Client: The target is the macrolide export ATP-binding/permease protein MacB, from Bacillota.

Target sequence: MIKLQGINKYYTSGEEKLHALIDVDLEIDKGEFLAIMGPSGSGKSTMIKILGLLDKKFQGNYFLNDKEVKSLSDDLLSNLRNEKIGFVFQDFNLIDRLTIKENIELPMLYSGKGIKETKNKVVELLEKVKLIDKINKYPKQLSGGQQQRISIVRSLVNNPEIIIADEPTGALDSKTSEEIIDIFNELNKEGITIILITHDINIARHAKRIVKIFDGQLKEDKNEV

Starting binder: DEEEENLELFRELAQFLFKEAGFMSIEEVDRKIVKYFKELGLKVSTKKKRQKVIKEEYKKFFQ

The predicted pose of the binder on its target:
Amino acid sequence: MIKLQGINKYYTSGEEKLHALIDVDLEIDKGEFLAIMGPSGSGKSTMIKILGLLDKKFQGNYFLNDKEVKSLSDDLLSNLRNEKIGFVFQDFNLIDRLTIKENIELPMLYSGKGIKETKNKVVELLEKVKLIDKINKYPKQLSGGQQQRISIVRSLVNNPEIIIADEPTGALDSKTSEEIIDIFNELNKEGITIILITHDINIARHAKRIVKIFDGQLKEDKNEV
Amino acid sequence: DEEEENLELFRELAQFLFKEAGFMSIEEVDRKIVKYFKELGLKVSTKKKRQKVIKEEYKKFFQ
């Protein structure tokens, strides 16, 4: 599904030049549940942006379903990302002035689909996470765990093949974190590829495969817990 | 006022599109959000004000 070959990423900001990713190779199979672990400053954020097709300024090759994607135009990358990839963020990234329904429908802005075309999907997904009664509420009326479930629902509205989850439980207590991880496990059992980025081993161990990133280099952890 | 509130929502939508879509042009972001405002029945600010907001958000994300 995903293949990274010889990925190198440099940043030049102000006076510093940073080699953020160093000769990174990674293959991710369809239907995998993969965790990428590393501390702050290790290159996790850079990996998320590259894997998520949010940054195409890198050296090396990226193949998605055997197609090289780095050379695609900005419009084609945006369409591919919107079609294939769902994102879940630690900060939920919900717009407070929009209702829950309106937040879930936002990915339609990329695809050109009408709001009517997703209405049944929004209701179906909200019922699945037991939040249909919140459909006309606003983000500030929900708990952090409820907001994260809404963020997951939004990531699913376009039927993605891949979910990239960046510290999805980092703002949640341990009980709520387990509930969120159970949702990812269910999605993975349905065939969705999960790429989980975390610094917490207790979260990462839910994945079938763990890779570590340190100082811009990937090292596969052969600890199969 | 309503215009100021609508312009701030426009900014938040631009942030969302850049974070989720990435490489969309400033003109494409503007067209998509204006279309969405019309679907919601919201008043749309002048193109000059909208373009300023989009450019500010683009810089935060891609620079």

Consultant: All the structures and binding outcomes here come from prediction, not from measurement.

Client: What happens with F to I at position 18 of the binder?

Consultant: The swap is computed to be neutral. F18, on the binder's first helix, only grazes the target's L54, and isoleucine makes no lasting contact, so there seems little to lose. The starting design remains the reference, the best so far against which each variant is compared.

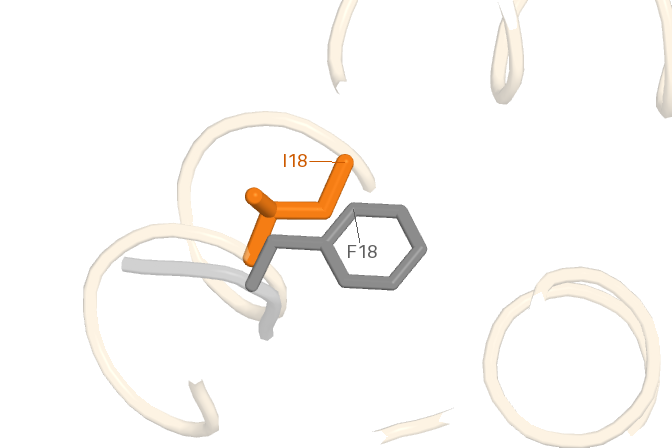
F to I at position 18, with the old side chain gray and the new one orange; target residues, blue in close-ups, are too distant to appear here. Throughout, dashed lines are the polar contacts of just the one model drawn; some don't hold up in repeat predictions, and the text doesn't count them.

Client: And E to F at position 12?

Consultant: That is also computed to be neutral. Either side chain rests against the target's I95 from the first helix. Trading an acid for a hydrophobic ring brings no new partner, and the reference keeps E12.

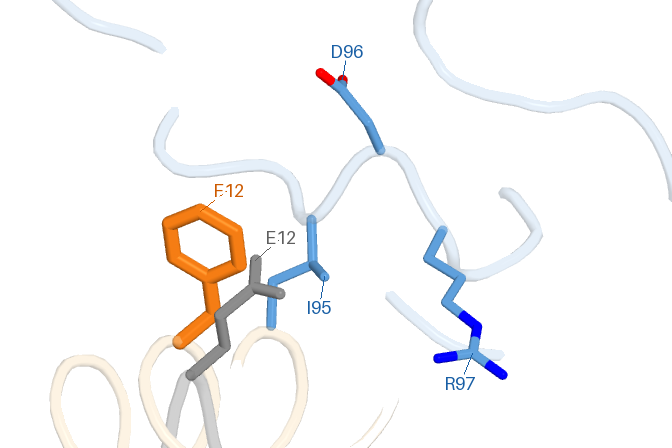
E to F at position 12, beside the target's I95, D96 and R97.

Client: How about F to W at position 16 with K to V at position 32?

Consultant: Together they are computed to be unfavorable, so neither is kept. On the first helix, W16 retains the phenylalanine's packing against the target's L106, P107 and R154 and adds I95. On the second, K32 lies against the target's Y110 and hydrogen bonds to its backbone, whereas valine, whose side chain cannot donate that bond, touches the target's L109 instead.

Elsewhere, the binder's E12 gains contact with the target's R97, but its E5 loses a hydrogen bond to that arginine and its Y36 leaves the target's L106. This suggests a shifted fit, which either swap could cause.

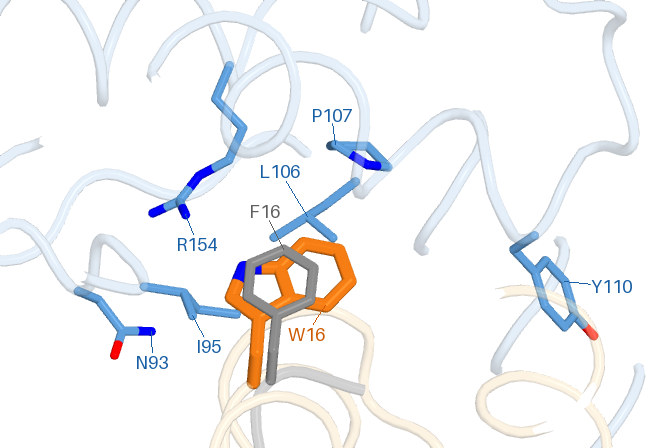
F to W at position 16, among the target's I95, L106, P107 and R154.

Client: What about E to K at position 20 with F to L at position 23?

Consultant: This variant is computed to be unfavorable and is dropped. E20, on the first helix, lies against the target's F87 and F89, while lysine keeps only F87. In the following loop, F23 brushes the target's S78 and R81, and leucine brushes D74 instead. Charge reversal or reduced packing may be the cost, but the swaps cannot be separated.

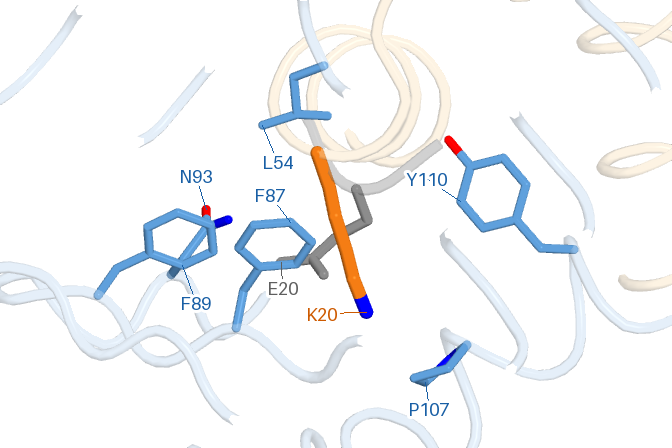
E to K at position 20, near the target's F87, F89 and N93.

Client: Suppose the swaps are K to H at position 19 and E to I at position 20.

Consultant: The net effect is computed to be neutral, leaving the reference unchanged. K19, on the first helix, touches the target's F89 and N93 and forms a salt bridge with D91; histidine retains only F89. I20 exchanges the target's F87 and F89 for P107, and its backbone hydrogen bonds to R81. The binder's E39 also meets the target's I115. Gains and losses may cancel.

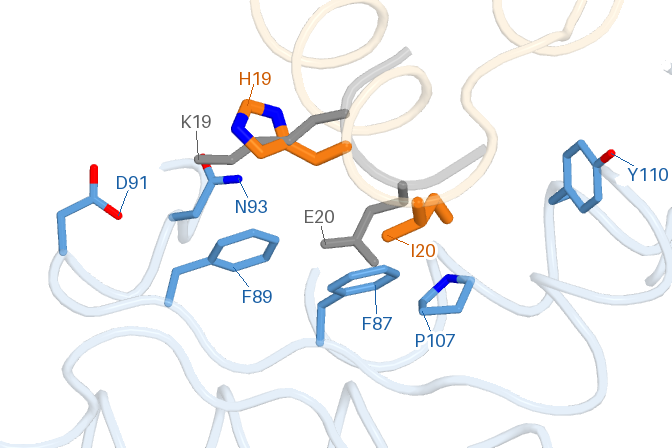
K to H at position 19 and E to I at position 20, with the target's F87, F89, D91, N93 and P107.

Client: What does M to L at position 24 do?

Consultant: It is computed to make no appreciable difference, so methionine stays. This loop residue skims the target's S78, and leucine skims both S78 and Y110. Neither hydrophobic side chain seems buried enough to matter.

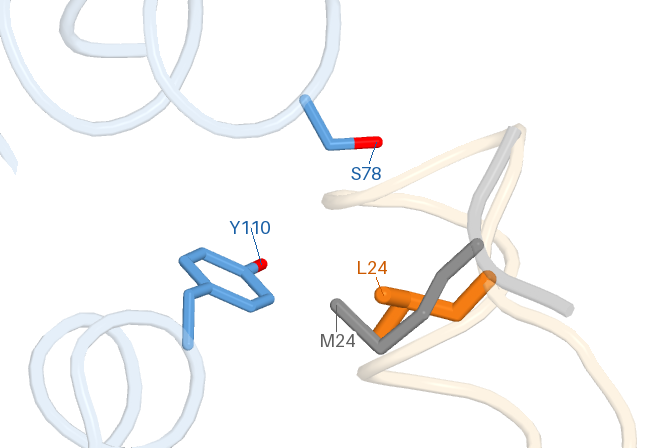
M to L at position 24, near the target's S78 and Y110.

Client: And L to M at position 13 with F to R at position 62?

Consultant: The pair is computed to be neutral and is not adopted. L13, on the first helix, nestles against the target's I95 and L106, which the more flexible methionine hardly reaches. On the third helix, R62 turns a faint contact with the target's L54 into a hydrogen bond to its backbone. The binder's K19 backbone gains a bond to the target's R81, while the binder's Y36 loses the target's L106. New polar contacts may offset looser packing.

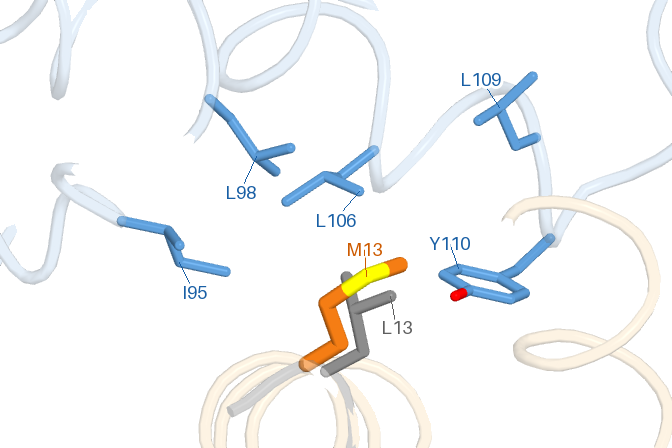
L to M at position 13, among the target's I95, L98, L106 and L109.

Client: How does F to Y at position 23 fare?

Consultant: The outcome is computed to be neutral. Where phenylalanine lightly touches the target's S78 and R81, tyrosine lies against L54, D55 and D74, and its hydroxyl allows hydrogen bonds to the backbone of L54, D55 and K56. The contacts do not explain why this brings no benefit. The reference keeps F23.

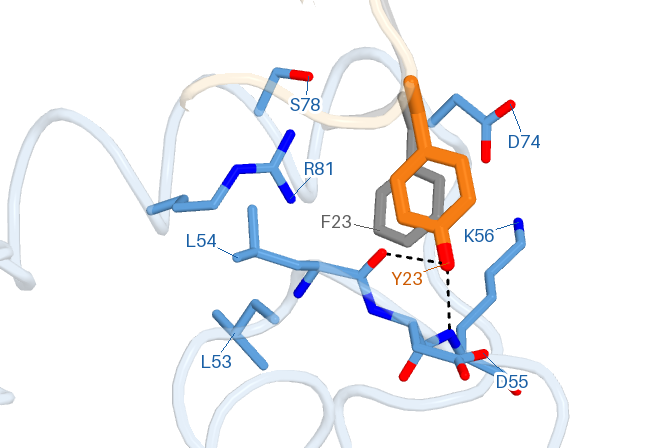
F to Y at position 23, with the target's L54, D55, K56, D74, S78 and R81.

Client: What about F to L at position 62?

Consultant: That too is computed to be neutral and is set aside. The smaller leucine gives up a glancing contact with the target's L54, which apparently contributes little.

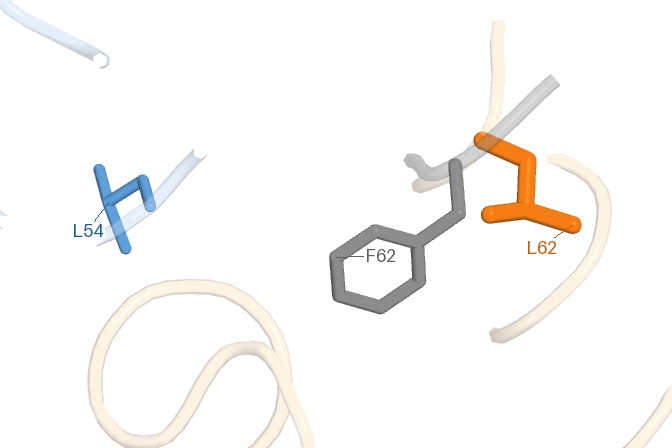
F to L at position 62, near the target's L54.

Client: And E to T at position 20?

Consultant: Threonine is computed to be neutral, so the reference holds. It sits against the target's F87 and F89 as glutamate does, suggesting that the negative charge is dispensable here.

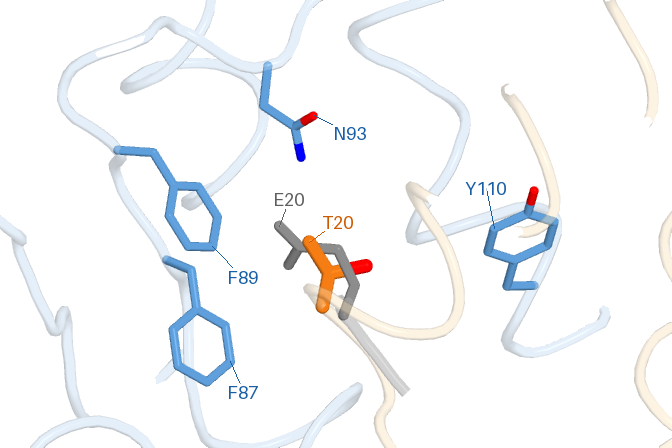
E to T at position 20, beside the target's F87, F89, N93 and Y110.

Client: What about E to Q at position 20?

Consultant: No real change is computed, and glutamate stays. Glutamine, similar in size but uncharged, loses the packing against the target's F87 and F89, while its backbone hydrogen bonds to the target's R81. One interaction may compensate for the other.

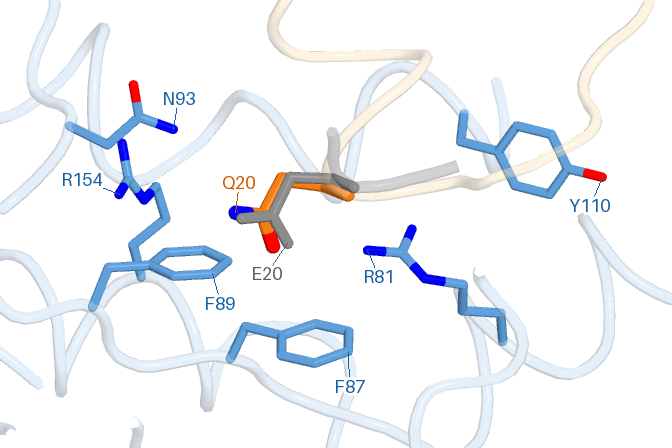
E to Q at position 20, with the target's R81, F87 and F89.

Client: What follows from F to E at position 16 with E to A at position 20?

Consultant: The combination is computed to be unfavorable and is discarded. E16 forms a salt bridge with the target's R154 and touches N93 and I95, but abandons the ring's hydrophobic partners, L106 and P107. The small A20 loses the target's F89 and scarcely reaches F87 and R81, while the binder's F61 picks up the target's L54. Lost nonpolar packing plausibly outweighs the gains, though neither swap is isolated.

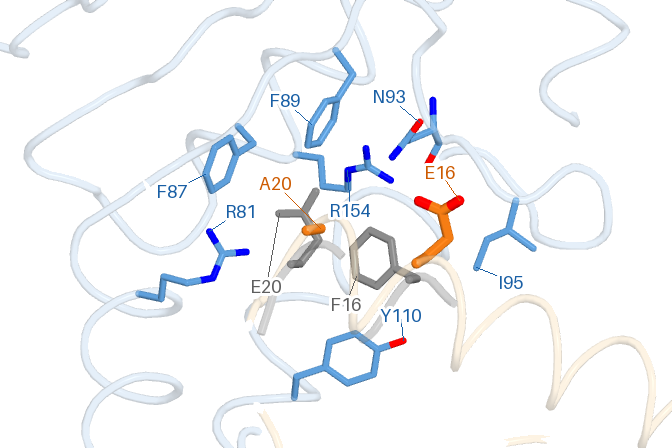
F to E at position 16 and E to A at position 20, with the target's F87, F89, N93, I95 and R154.

Client: And E to P at position 5?

Consultant: Proline is computed to be unfavorable, so E5 remains. Near the start of the first helix, E5 hydrogen bonds through its backbone to the target's R97, whereas P5 has no stable contact. Proline restricts backbone geometry, which may put that bond out of reach.

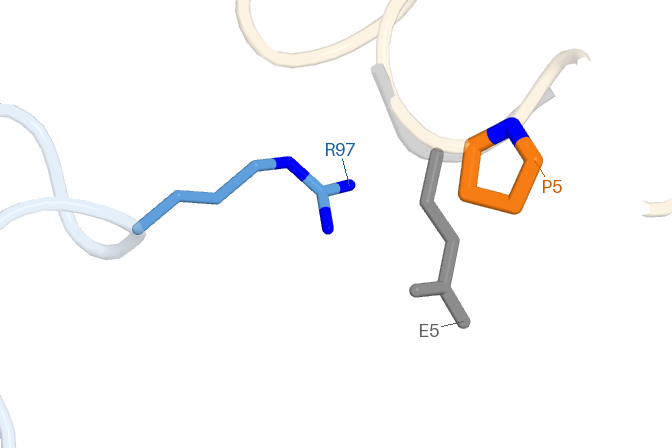
E to P at position 5, near the target's R97.

Client: How about E to N at position 12?

Consultant: This swap is computed to be favorable, and the variant becomes the reference. Both side chains lean on the target's I95, so the contacts do not explain the gain. Removing the charge seems insufficient, since phenylalanine does that without benefit. A short, neutral, polar side chain may simply suit this spot.

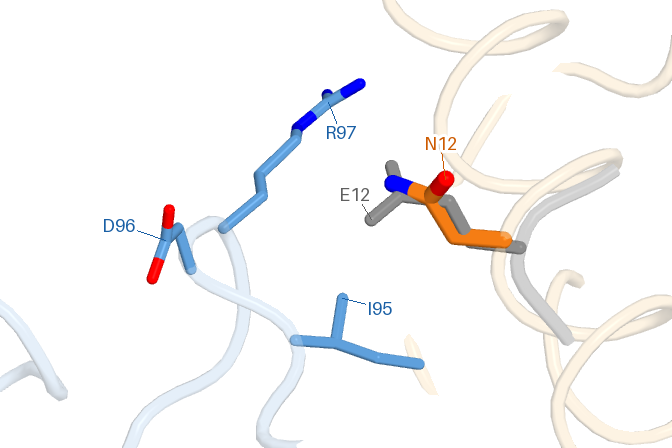
E to N at position 12, beside the target's I95, D96 and R97.

Client: On that reference, what about K to R at position 19 with E to F at position 20?

Consultant: The pair is computed to be favorable, and both join N12 in the reference. In the previous reference, K19 touches the target's F89 and forms a salt bridge with D91. Arginine preserves these and adds packing and a hydrogen bond with the target's N93, as its broad guanidinium group allows.

E20 in that same reference contacts the target's F89, hydrogen bonds to N93 and forms a salt bridge with R154. Phenylalanine gives up the polar bonds but settles among the target's F87, F89, N93, Y110 and R154, while the binder's M24 loses the target's Y110. A ring plausibly suits this aromatic patch, but the credit belongs to the swaps jointly.

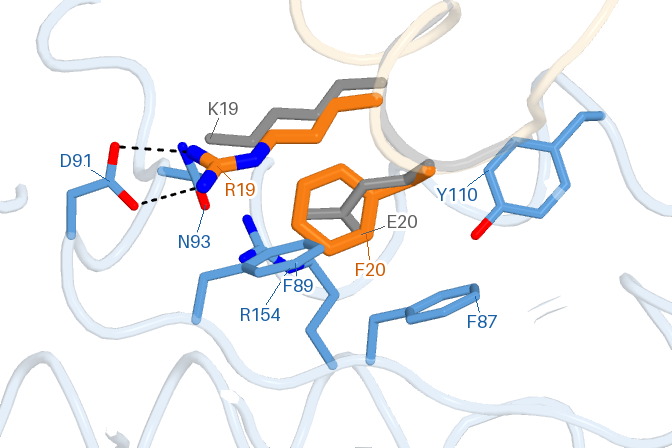
K to R at position 19 and E to F at position 20, with the target's F87, F89, D91, N93, Y110 and R154.

Client: What does F to N at position 16 do?

Consultant: It is computed to be unfavorable, and F16 stays. The ring lies against the target's L106, Y110 and R154; asparagine touches I95 and Y110 and hydrogen bonds to the latter.

Other contacts shift too. The binder's L17 and F20 lose the target's L109 and N93, respectively, and the hydrogen bond from the binder's K32 moves from the target's L109 backbone to that of Y110. The binder's L13 gains the target's L106, and the binder's Y36 bonds to the target's E105. These gains apparently cannot replace a well-fitted hydrophobic ring.

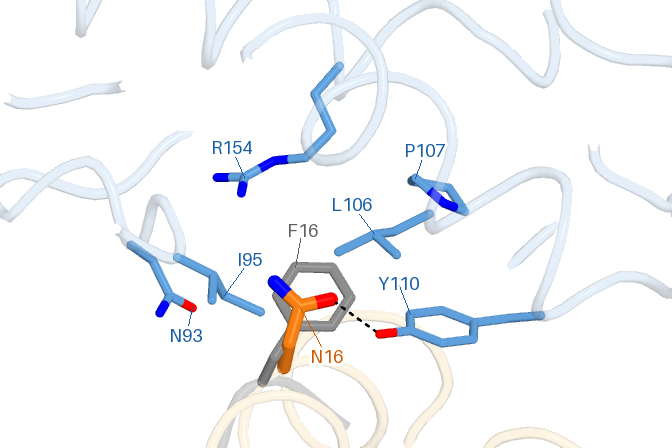
F to N at position 16, among the target's I95, L106, Y110 and R154.

Client: And F to A at position 61?

Consultant: Removing that ring is computed to be neutral, so the reference stands. Neither residue holds a contact with the target from this third-helix position. The binder's F23 loses the target's D74, without evident cost.

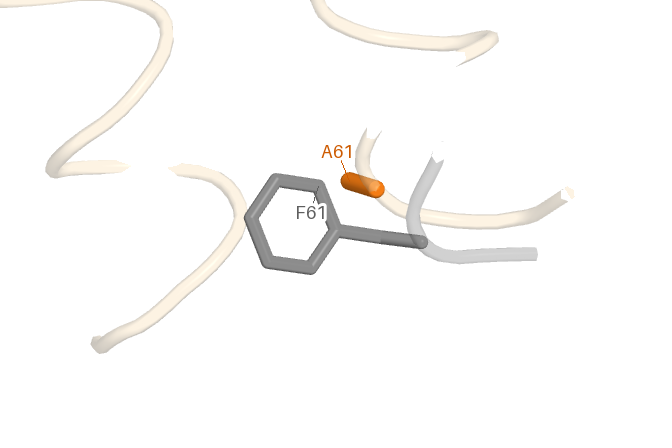
F to A at position 61, with no target residue near enough to show.

Client: Which design is best overall?

Consultant: The one carrying E to N at position 12, K to R at position 19 and E to F at position 20. It is computed to be far more favorable than the start, and its interface is predicted with confidence.

Final sequence: DEEEENLELFRNLAQFLFRFAGFMSIEEVDRKIVKYFKELGLKVSTKKKRQKVIKEEYKKFFQ

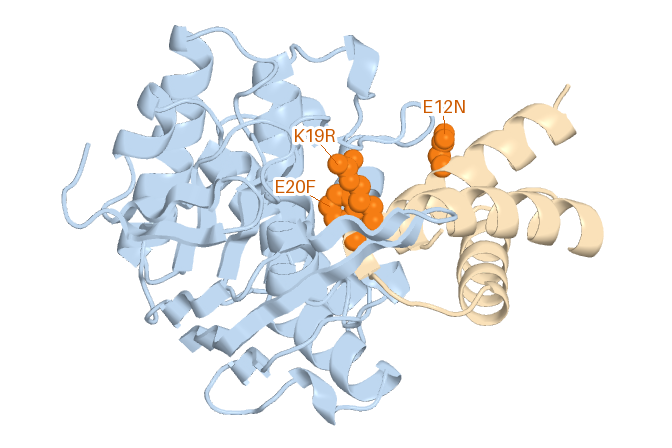
The final complex, with the target pale blue, the binder pale orange and side chains that differ from the start as orange spheres.

Client: What does this target want from a binder?

Consultant: The predictions favor a first helix with a largely hydrophobic face. The binder's L9, L13 and L17 cover the target's L98, I95 and L109, respectively. Phenylalanine is preferred at position 16, against the target's L106, Y110 and R154. Phenylalanine at 20 and arginine at 19 are favored as a pair, the ring meeting the target's F87, F89 and Y110, and the arginine bonding to its D91 and N93.

Around that core, the models favor a small, neutral asparagine at 12 and retain hydrogen bonds from the binder's N6 and the backbone of E5 to the target's R97. From the second helix, K32 and Y36 engage the target's L109.

They disfavor proline at 5 and asparagine at 16. Tryptophan or glutamate at 16, lysine or alanine at 20, leucine at 23 and valine at 32 are suspect only as members of unfavorable pairs. Single swaps at 18, 23, 24, 61 and 62 change little, even when they add hydrogen bonds, so the predictions favor attention to the fit of the first helix.